# Designing a minibinder for a DUF1508 protein

The target is a bacterial DUF1508 domain-containing protein.

Target sequence: MTINLRKSEAKEPFSFIYVNAEGKTIVKSENYSQKPSAKNGIESVRKNCQDDARYEFKKSSNEKFFFNIKATNAQFVGTSALFVTEEERTAAIAELKVDSADAKVSEV

Starting binder: EEMFERALELAMDMDEEEMDRNFLAIFMDALSETGEGDEENWAEDYDYIRDELREAWRRRKRARQ

Here is the predicted structure of the unmutated complex.
């Protein structure tokens, strides 16, 4: 699992993504104005993904499944990709719990 | 463009706080429905249009009121 710290042309250009071994982006942060904020968000996902209480499970209007990860103060940390089934969402969470701590950050 | 308009339609029932928390989810809904993007590019596409989507949503909310 790899974490990409990204800079875009947006007004708030910094964000991160968690990419699984298959190359699929499974979690994306919101956009931050400052790079250190995105780095803190990366560490927040590593920490909070371990605590089931930090997940907000959601279903899209088109019957896809995803989740939000929130910090202990309910602050938004990241949003998952859309999954076709709840089982795929659950598998992505399990992968995140296993692999996120050792995932290397690539600044792209 | 169809994705942009669809995202706005999905968001019109939300308040500003809910919209802020769900921008990515709303964007992903629109992508899923229109088929204009893929999973590998969705994060980059979102970064590109996020500010415009938020501003359009605020304008549409004011006009609706």
């Amino acid at each position: 699992m790899t974490i990409n710290l990204r800079k875009s042309e947006a007004k708030e250009p910094f964000s991160f993504i968690y990419v699984n071994a298959e190359g699929k982006t499974i979690v994306k942060s919101e956009n931050y104005s400052q790079k250190p904020s995105a780095k803190n968000g990366i560490e927040s996902v590593r920490k909070n993904c371990q605590d089931d209480a930090r997940y907000e499970f959601k279903k899209s209007s088109n019957e896809k499944f995803f989740f939000n990860i929130k910090a202990t103060n309910a602050q938004f940390v990241g949003t998952s990709a859309l999954f076709v089934t709840e089982e795929e969402r659950t598998a992505a969470i399990a992968e995140l719990k296993v692999d996120s701590a050792d995932a290397k950050v690539s600044e792209v | 463009e169809e994705m942009f308009e669809r995202a706005l339609e999905l968001a019109m029932d939300m308040d500003e706080e809910e919209m802020d928390r769900n921008f990515l989810a709303i964007f992903m809904d629109a992508l899923s429905e229109t088929g204009e993007g893929d999973e590998e590019n969705w994060a980059e596409d979102y970064d590109y249009i996020r500010d415009e989507l938020r501003e359009a949503w605020r304008r549409r909310k004011r006009a609706r009121q």

All structures and changes in binding described here come from computation, not measurement.

## Along binder helices 2 and 3

What do the binder swaps Asp20→Arg, Asp29→Gln, Ser32→Ala and Ala43→Val do together? Asp20 has no steady target partner, Asp29 meets target Ser60 and hydrogen-bonds to Ser61, Ser32 grazes target Asn62, Lys64 and Leu82, and Ala43 rests on target Lys28.

The modelled interface improves, and this design becomes the template, the running best on which further trials build. Arg20 brushes target Glu30, Gln29 moves onto target Phe66, and Val43 adds target Arg6, Ile17 and Thr25. Ala32 settles against target Lys64 and Leu82, its backbone bonding to Asn62. Better packing may outweigh the lost bonds to target Ser61, though no swap can be credited alone.

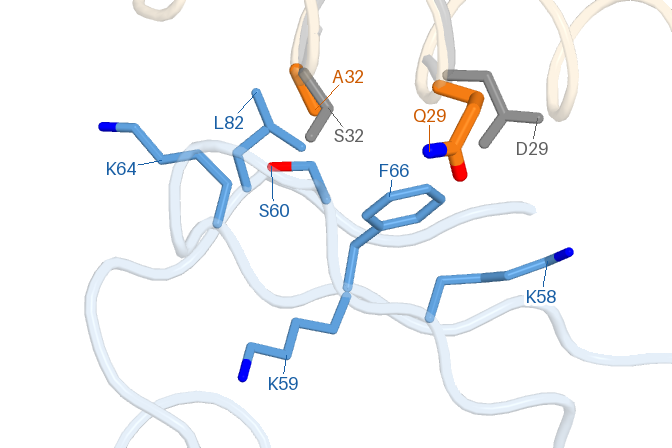
Ser32→Ala and Asp29→Gln near target Lys64, Phe66 and Leu82, with the old binder laid onto the new pose (old side chains gray, new orange, target blue). Only one of the repeated predictions is pictured each time, with dashes for its possible hydrogen bonds; the text counts only contacts that most of the models share.

How do Leu24→Phe and Ala32→Phe fare? Leu24 lies against target Lys28, Ser29, Glu30, Phe76 and Thr79, and Ala32 against target Lys64 and Leu82.

The pair scores far below the template and is dropped. No reliable bound structure emerges, perhaps because one or both sites lack room for a ring.

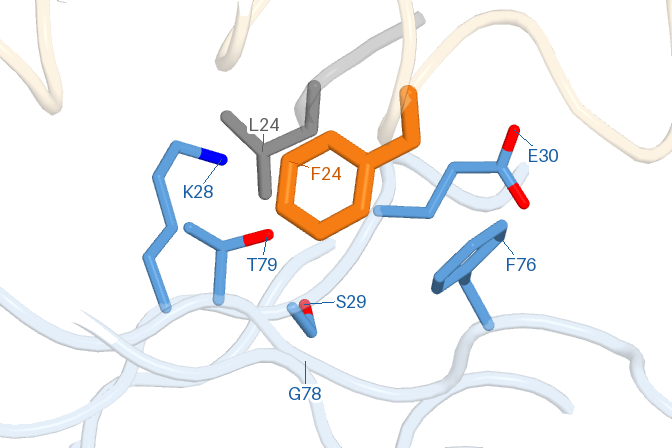
Leu24→Phe among target Lys28, Glu30, Phe76 and Thr79.

What follows from Ala25→Asn, Gln29→Phe and Asp47→Ser? Ala25 touches target Phe76, and Gln29 target Phe66. Asp47, on helix 3, forms salt bridges with target Arg6 and Lys28 and a hydrogen bond to Asn31.

The trial is predicted to be very damaging, so the template stands. The binder cannot be placed with confidence. Losing the acid between two positive target residues is a plausible cause, but the other swaps may contribute.

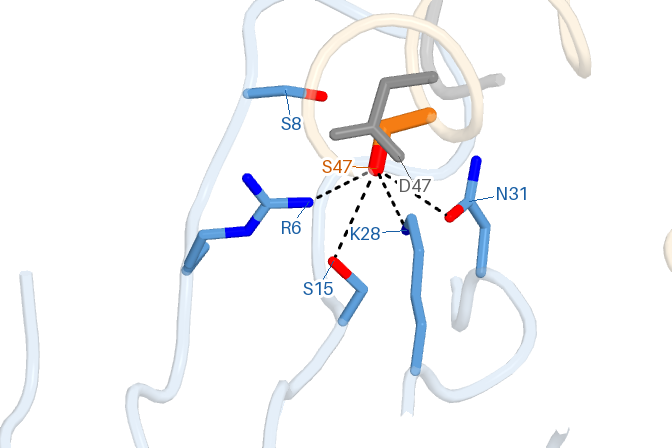
Asp47→Ser beside target Arg6, Lys28 and Asn31.

What happens with Arg21→Met and Leu24→Met on helix 2? Arg21 only skims target Phe76, while Leu24 combines its broad packing with a backbone hydrogen bond to target Glu30.

The swaps are predicted to be tolerated, with no clear gain, and are not kept. Met21 stays peripheral, and Met24 retains leucine's packing partners without the backbone bond. A flexible nonpolar chain can apparently fill the same space.

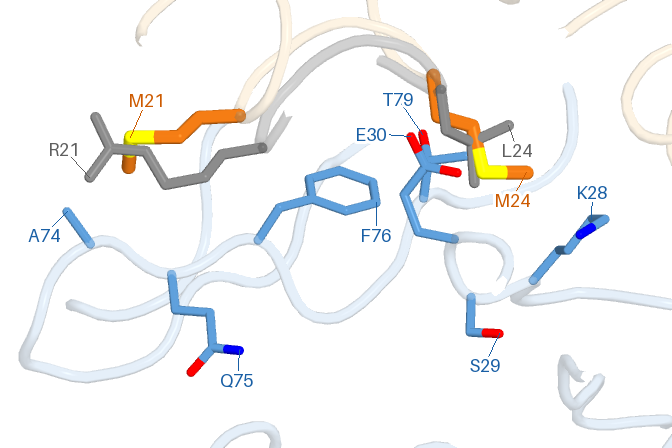
Leu24→Met and Arg21→Met near target Lys28, Glu30 and Phe76.

How does helix 3 respond to Tyr46→Leu and Asp47→Asn? Tyr46 lies across target Lys28, Glu30 and Asn31 and hydrogen-bonds to Glu30, while Asp47 bridges target Arg6 and Lys28.

This design is expected to be a much weaker binder and is set aside. Its placement is uncertain. Asparagine keeps aspartate's shape without its charge, and leucine lacks tyrosine's flat face, so either loss could matter.

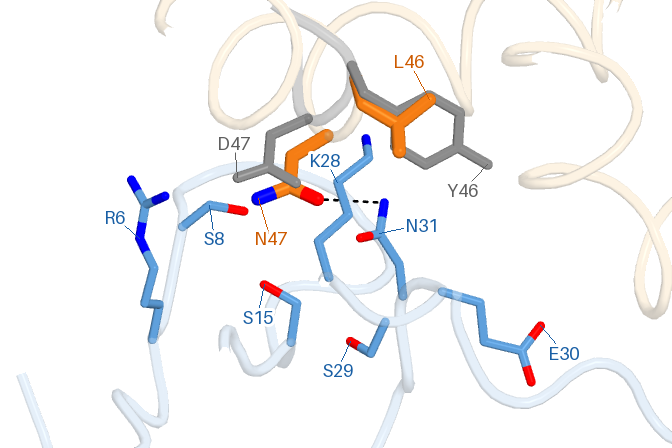
Asp47→Asn and Tyr46→Leu near target Arg6, Lys28, Glu30 and Asn31.

What is the effect of Ala32→Glu with Glu44→Thr? Ala32 sits against target Lys64 and Leu82, and Glu44 just reaches target Arg6.

The predicted effect is strongly negative, and neither swap is kept. There is no dependable model of the complex. Although glutamate might seem a partner for target Lys64, its bulk and charge may fit poorly beside target Leu82.

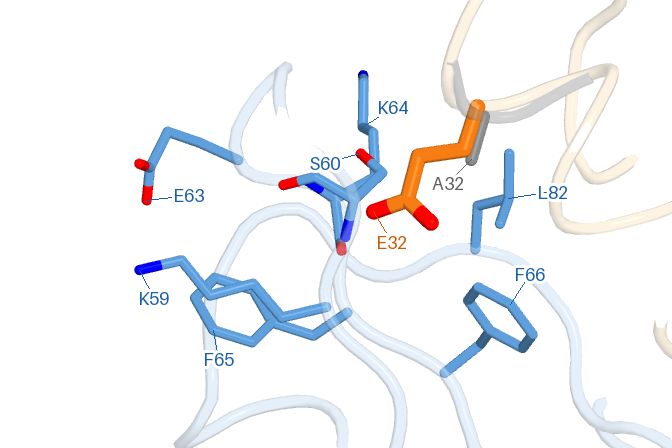
Ala32→Glu, laid onto the earlier design's pose, near target Lys64, Phe66 and Leu82.

## Helix 2 and the target's Ser60 to Asn68 stretch

Where do Phe23→Leu and Ala25→Ser lead? Phe23 lightly touches target Glu30, and Ala25 leans on target Phe76.

The pair scores above the template and replaces it. Leu23 remains a glancing contact, while Ser25 hydrogen-bonds to target Asn68. Elsewhere, binder Arg50 gains a bond to the backbone of target Asn31, and a little packing is lost. A small hydroxyl plausibly suits position 25, though its share of the gain is unknown.

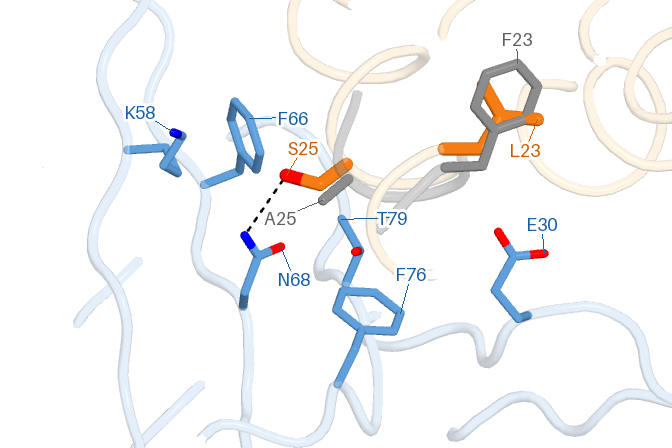
Ala25→Ser and Phe23→Leu with target Glu30, Asn68 and Phe76.

What comes of Glu18→Arg and Glu33→Asp? Glu18 has no lasting target contact, and Glu33 brushes target Ser60, Ser61 and Asn62.

The design scores about level with the template, which stays. Arg18 finds no partner. Asp33 hydrogen-bonds to target Ser61 and, through its backbone, Asn62, while binder Gln29 bonds to the backbone of target Lys59. Such bonds may do little more than replace bonds to water.

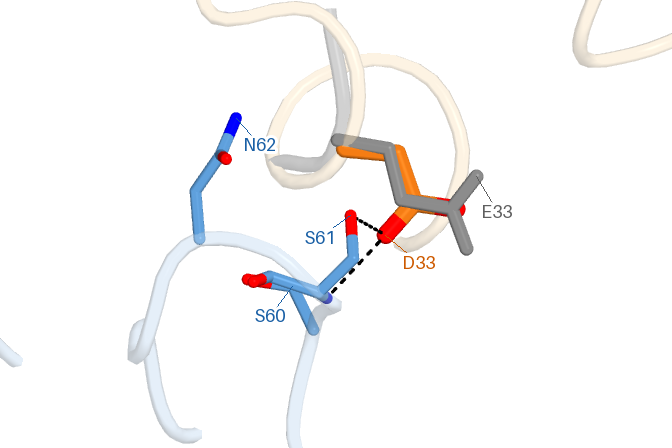
Glu33→Asp beside target Ser60, Ser61 and Asn62.

What if Glu33→Asp comes with Leu31→Met and Glu52→Pro? Glu33 skims the same target loop, Leu31 rests on target Leu82, and Glu52, on helix 3, has no steady partner.

This combination is predicted to be advantageous and becomes the template. The previous trial's hydrogen bonds return, Met31 stays on target Leu82, and binder Leu24 leaves target Phe76. Since those bonds brought no gain before, Met31 or Pro52 may matter, but the contacts do not show how.

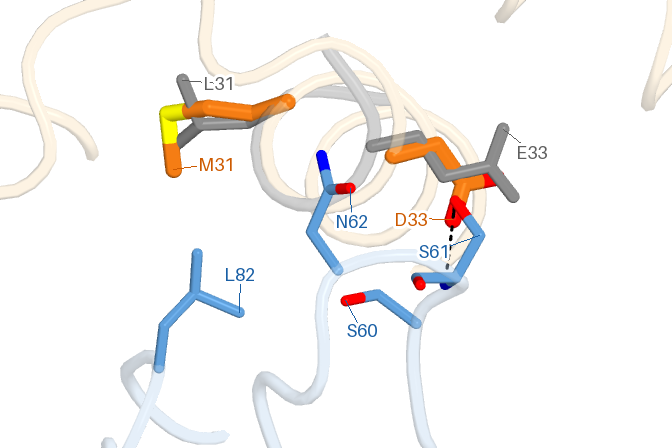
Glu33→Asp and Leu31→Met with target Ser61, Asn62 and Leu82.

## Helix 3 and the loop before it

How do Glu18→Arg and Ile49→Gln affect the design? Neither original residue is in steady contact with the target.

The modelled interface deteriorates sharply, and the swaps are discarded. Neither new residue engages the target, yet binder Val43 loses target Arg6 and Ile17, and binder Tyr46 loses its packing against target Glu30. Arg18 appeared harmless earlier, so suspicion falls on replacing Ile49, which may support the binder's own fold.

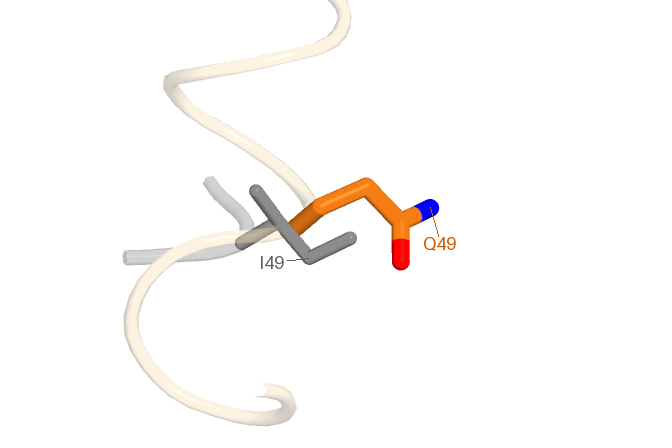
Ile49→Gln, with no target residue close enough to draw.

What do Tyr46→Met and Asp47→Arg bring? Tyr46 covers target Lys28 and Glu30, and Asp47 pairs with target Arg6 and Lys28.

The variant scores far below the template and is not kept. It yields no trustworthy binding arrangement. Arginine would put positive charge beside two positive target residues, making repulsion likely, though the ring at 46 is lost too.

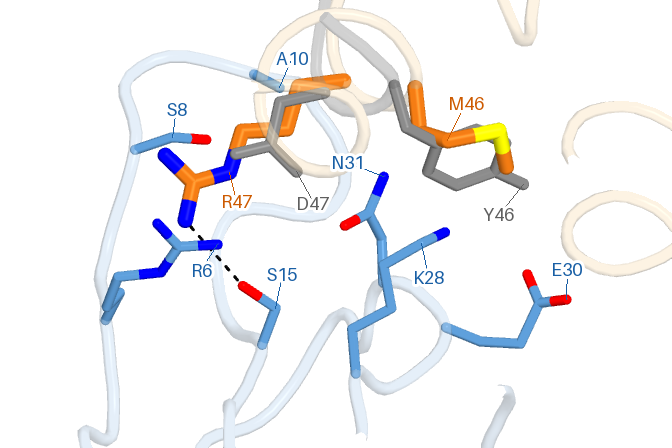
Asp47→Arg and Tyr46→Met near target Arg6, Lys28 and Glu30.

What results from Leu23→Phe and Glu39→Ile? Leu23 grazes target Glu30, while Glu39, in the binder's loop, forms a salt bridge with target Lys64 and touches Leu82.

A much weaker binder is expected, so the template holds. The model cannot settle on a bound position. Earlier designs docked with Phe23, which makes the lost salt bridge the likelier cause.

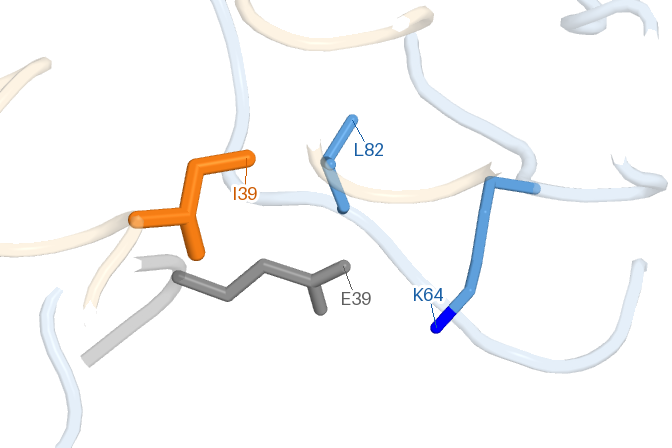
Glu39→Ile, laid onto the earlier design's pose, beside target Lys64 and Leu82.

## Around target Phe66 and Phe76

How do Gln29→Phe and Ala32→Val compare with the template? Gln29 lies on target Phe66 and bonds to the backbone of Lys59, and Ala32 nestles against target Lys64 and Leu82.

The predicted effect is negative, and both are dropped. Phe29 contacts target Lys58, Ser60 and Phe66 but loses the hydrogen bond, while Val32 adds packing with target Ser60 and Asn62. However, binder Leu24 loses target Glu30, and binder Met28 loses target Thr79. The added bulk may lever helix 2 out of place.

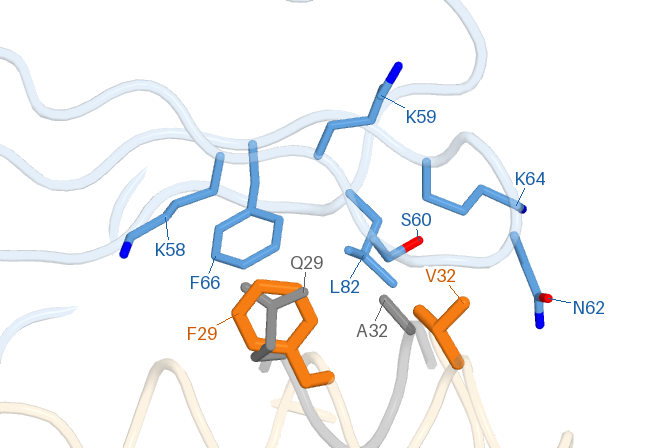
Ala32→Val and Gln29→Phe among target Ser60, Lys64, Phe66 and Leu82.

What about Glu2→Thr, Arg21→Gly and Glu55→Asp? Arg21 brushes target Phe76, and the two glutamates have no steady target partners.

The trio is predicted to be advantageous and enters the template. Gly21 still only skims target Phe76, and the other two remain uninvolved, so the contacts leave this gain unexplained.

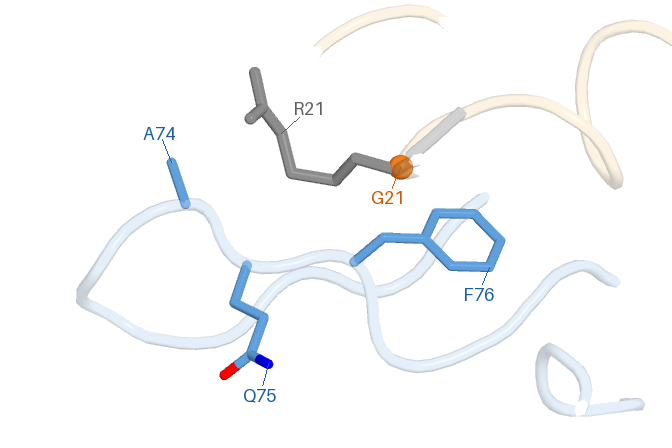
Arg21→Gly near target Ala74, Gln75 and Phe76.

## Around target Lys28 and the interface rim

What changes with Glu18→Arg and Tyr46→Phe? Glu18 has no regular target partner, while Tyr46 packs against target Lys28 and Glu30 and hydrogen-bonds to the latter.

The modelled interface improves, and both swaps join the template. Phe46 keeps the packing without the hydrogen bond, Arg18 stays unpaired, and binder Ser25 gains contact with target Phe76. The hydroxyl at 46 seems dispensable, although either swap could supply the gain.

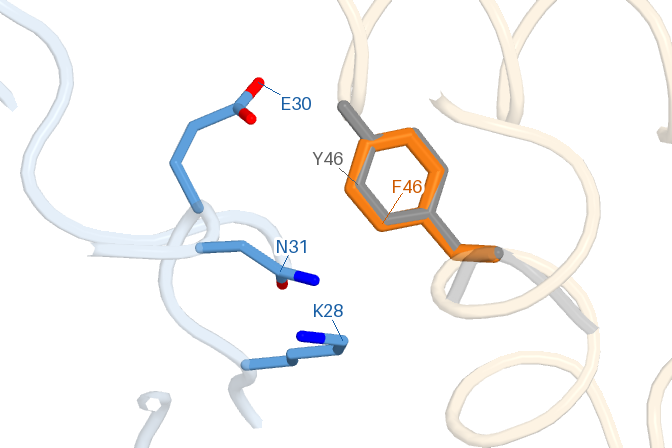
Tyr46→Phe beside target Lys28, Glu30 and Asn31.

How do Arg20→Tyr and Phe46→Met turn out? Arg20 just reaches target Glu30, and Phe46 lies on target Lys28 and Glu30.

They are predicted to be damaging and are left out. Tyr20 hydrogen-bonds to target Glu12, and Met46 meets target Lys28 and Thr79, its backbone bonding to Asn31. Other contacts shift both ways, with binder Leu23 losing its backbone bond to target Glu30 and binder Leu24 leaving target Lys28. A rigid ring at 46 may organize this patch better, but Tyr20 could also be responsible.

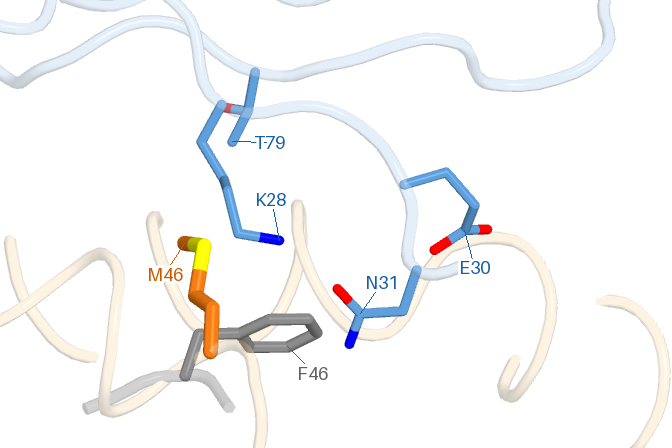
Phe46→Met among target Lys28, Glu30, Asn31 and Thr79.

What do Phe4→Leu, Glu40→Asp and Tyr48→Glu do? These positions, in helix 1, the loop and helix 3 respectively, make no steady target contact.

The predicted effect is roughly neutral, and the template is unchanged. Binder Asp51 gains a bond to the backbone of target Lys11, but the new residues stay off the interface, which probably explains the indifference.

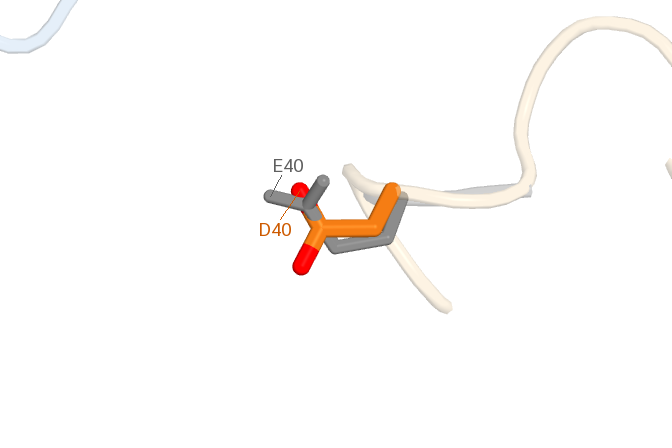
Glu40→Asp, with no target residue near enough to show.

## The whole interface

The best design is the template that adopts Arg18 and Phe46, and it scores far above the start in the predictions. It also carries Thr2, Arg20, Gly21, Leu23, Ser25, Gln29, Met31, Ala32, Asp33, Val43, Pro52 and Asp55.

Final binder: ETMFERALELAMDMDEERMRGNLLSIFMQAMADTGEGDEENWVEDFDYIRDPLRDAWRRRKRARQ

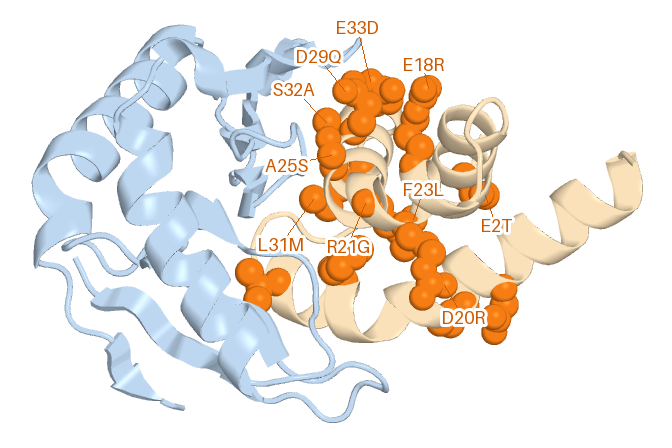
The final complex, with the target pale blue, the binder pale orange and side chains that differ from the start as orange spheres.

On binder helix 2, the predictions favor a nonpolar face of moderate bulk: leucine or methionine at 24 against target Lys28, Glu30 and Thr79, with binder Met28 and Met31 against target Leu82. They favor small residues at 25 and 32, with serine reaching target Asn68 and alanine fitting beside target Lys64. Binder Gln29 covers target Phe66, and binder Asp33 bonds to target Ser61.

In the loop and helix 3, they favor acids facing positive charges: binder Glu39 at target Lys64, and binder Asp47 between target Arg6 and Lys28. Binder Trp42, Val43 and an aromatic ring at 46 surround target Lys28, while binder Arg50 and Arg54 pair with target Glu12.

Because the swaps come in groups, these preferences are inferences. On that footing, the predictions favor designs that avoid removing the negative charge at binder positions 39 and 47, putting rings at 24 or 29, enlarging 32, removing the ring at 46, or making Ile49 polar.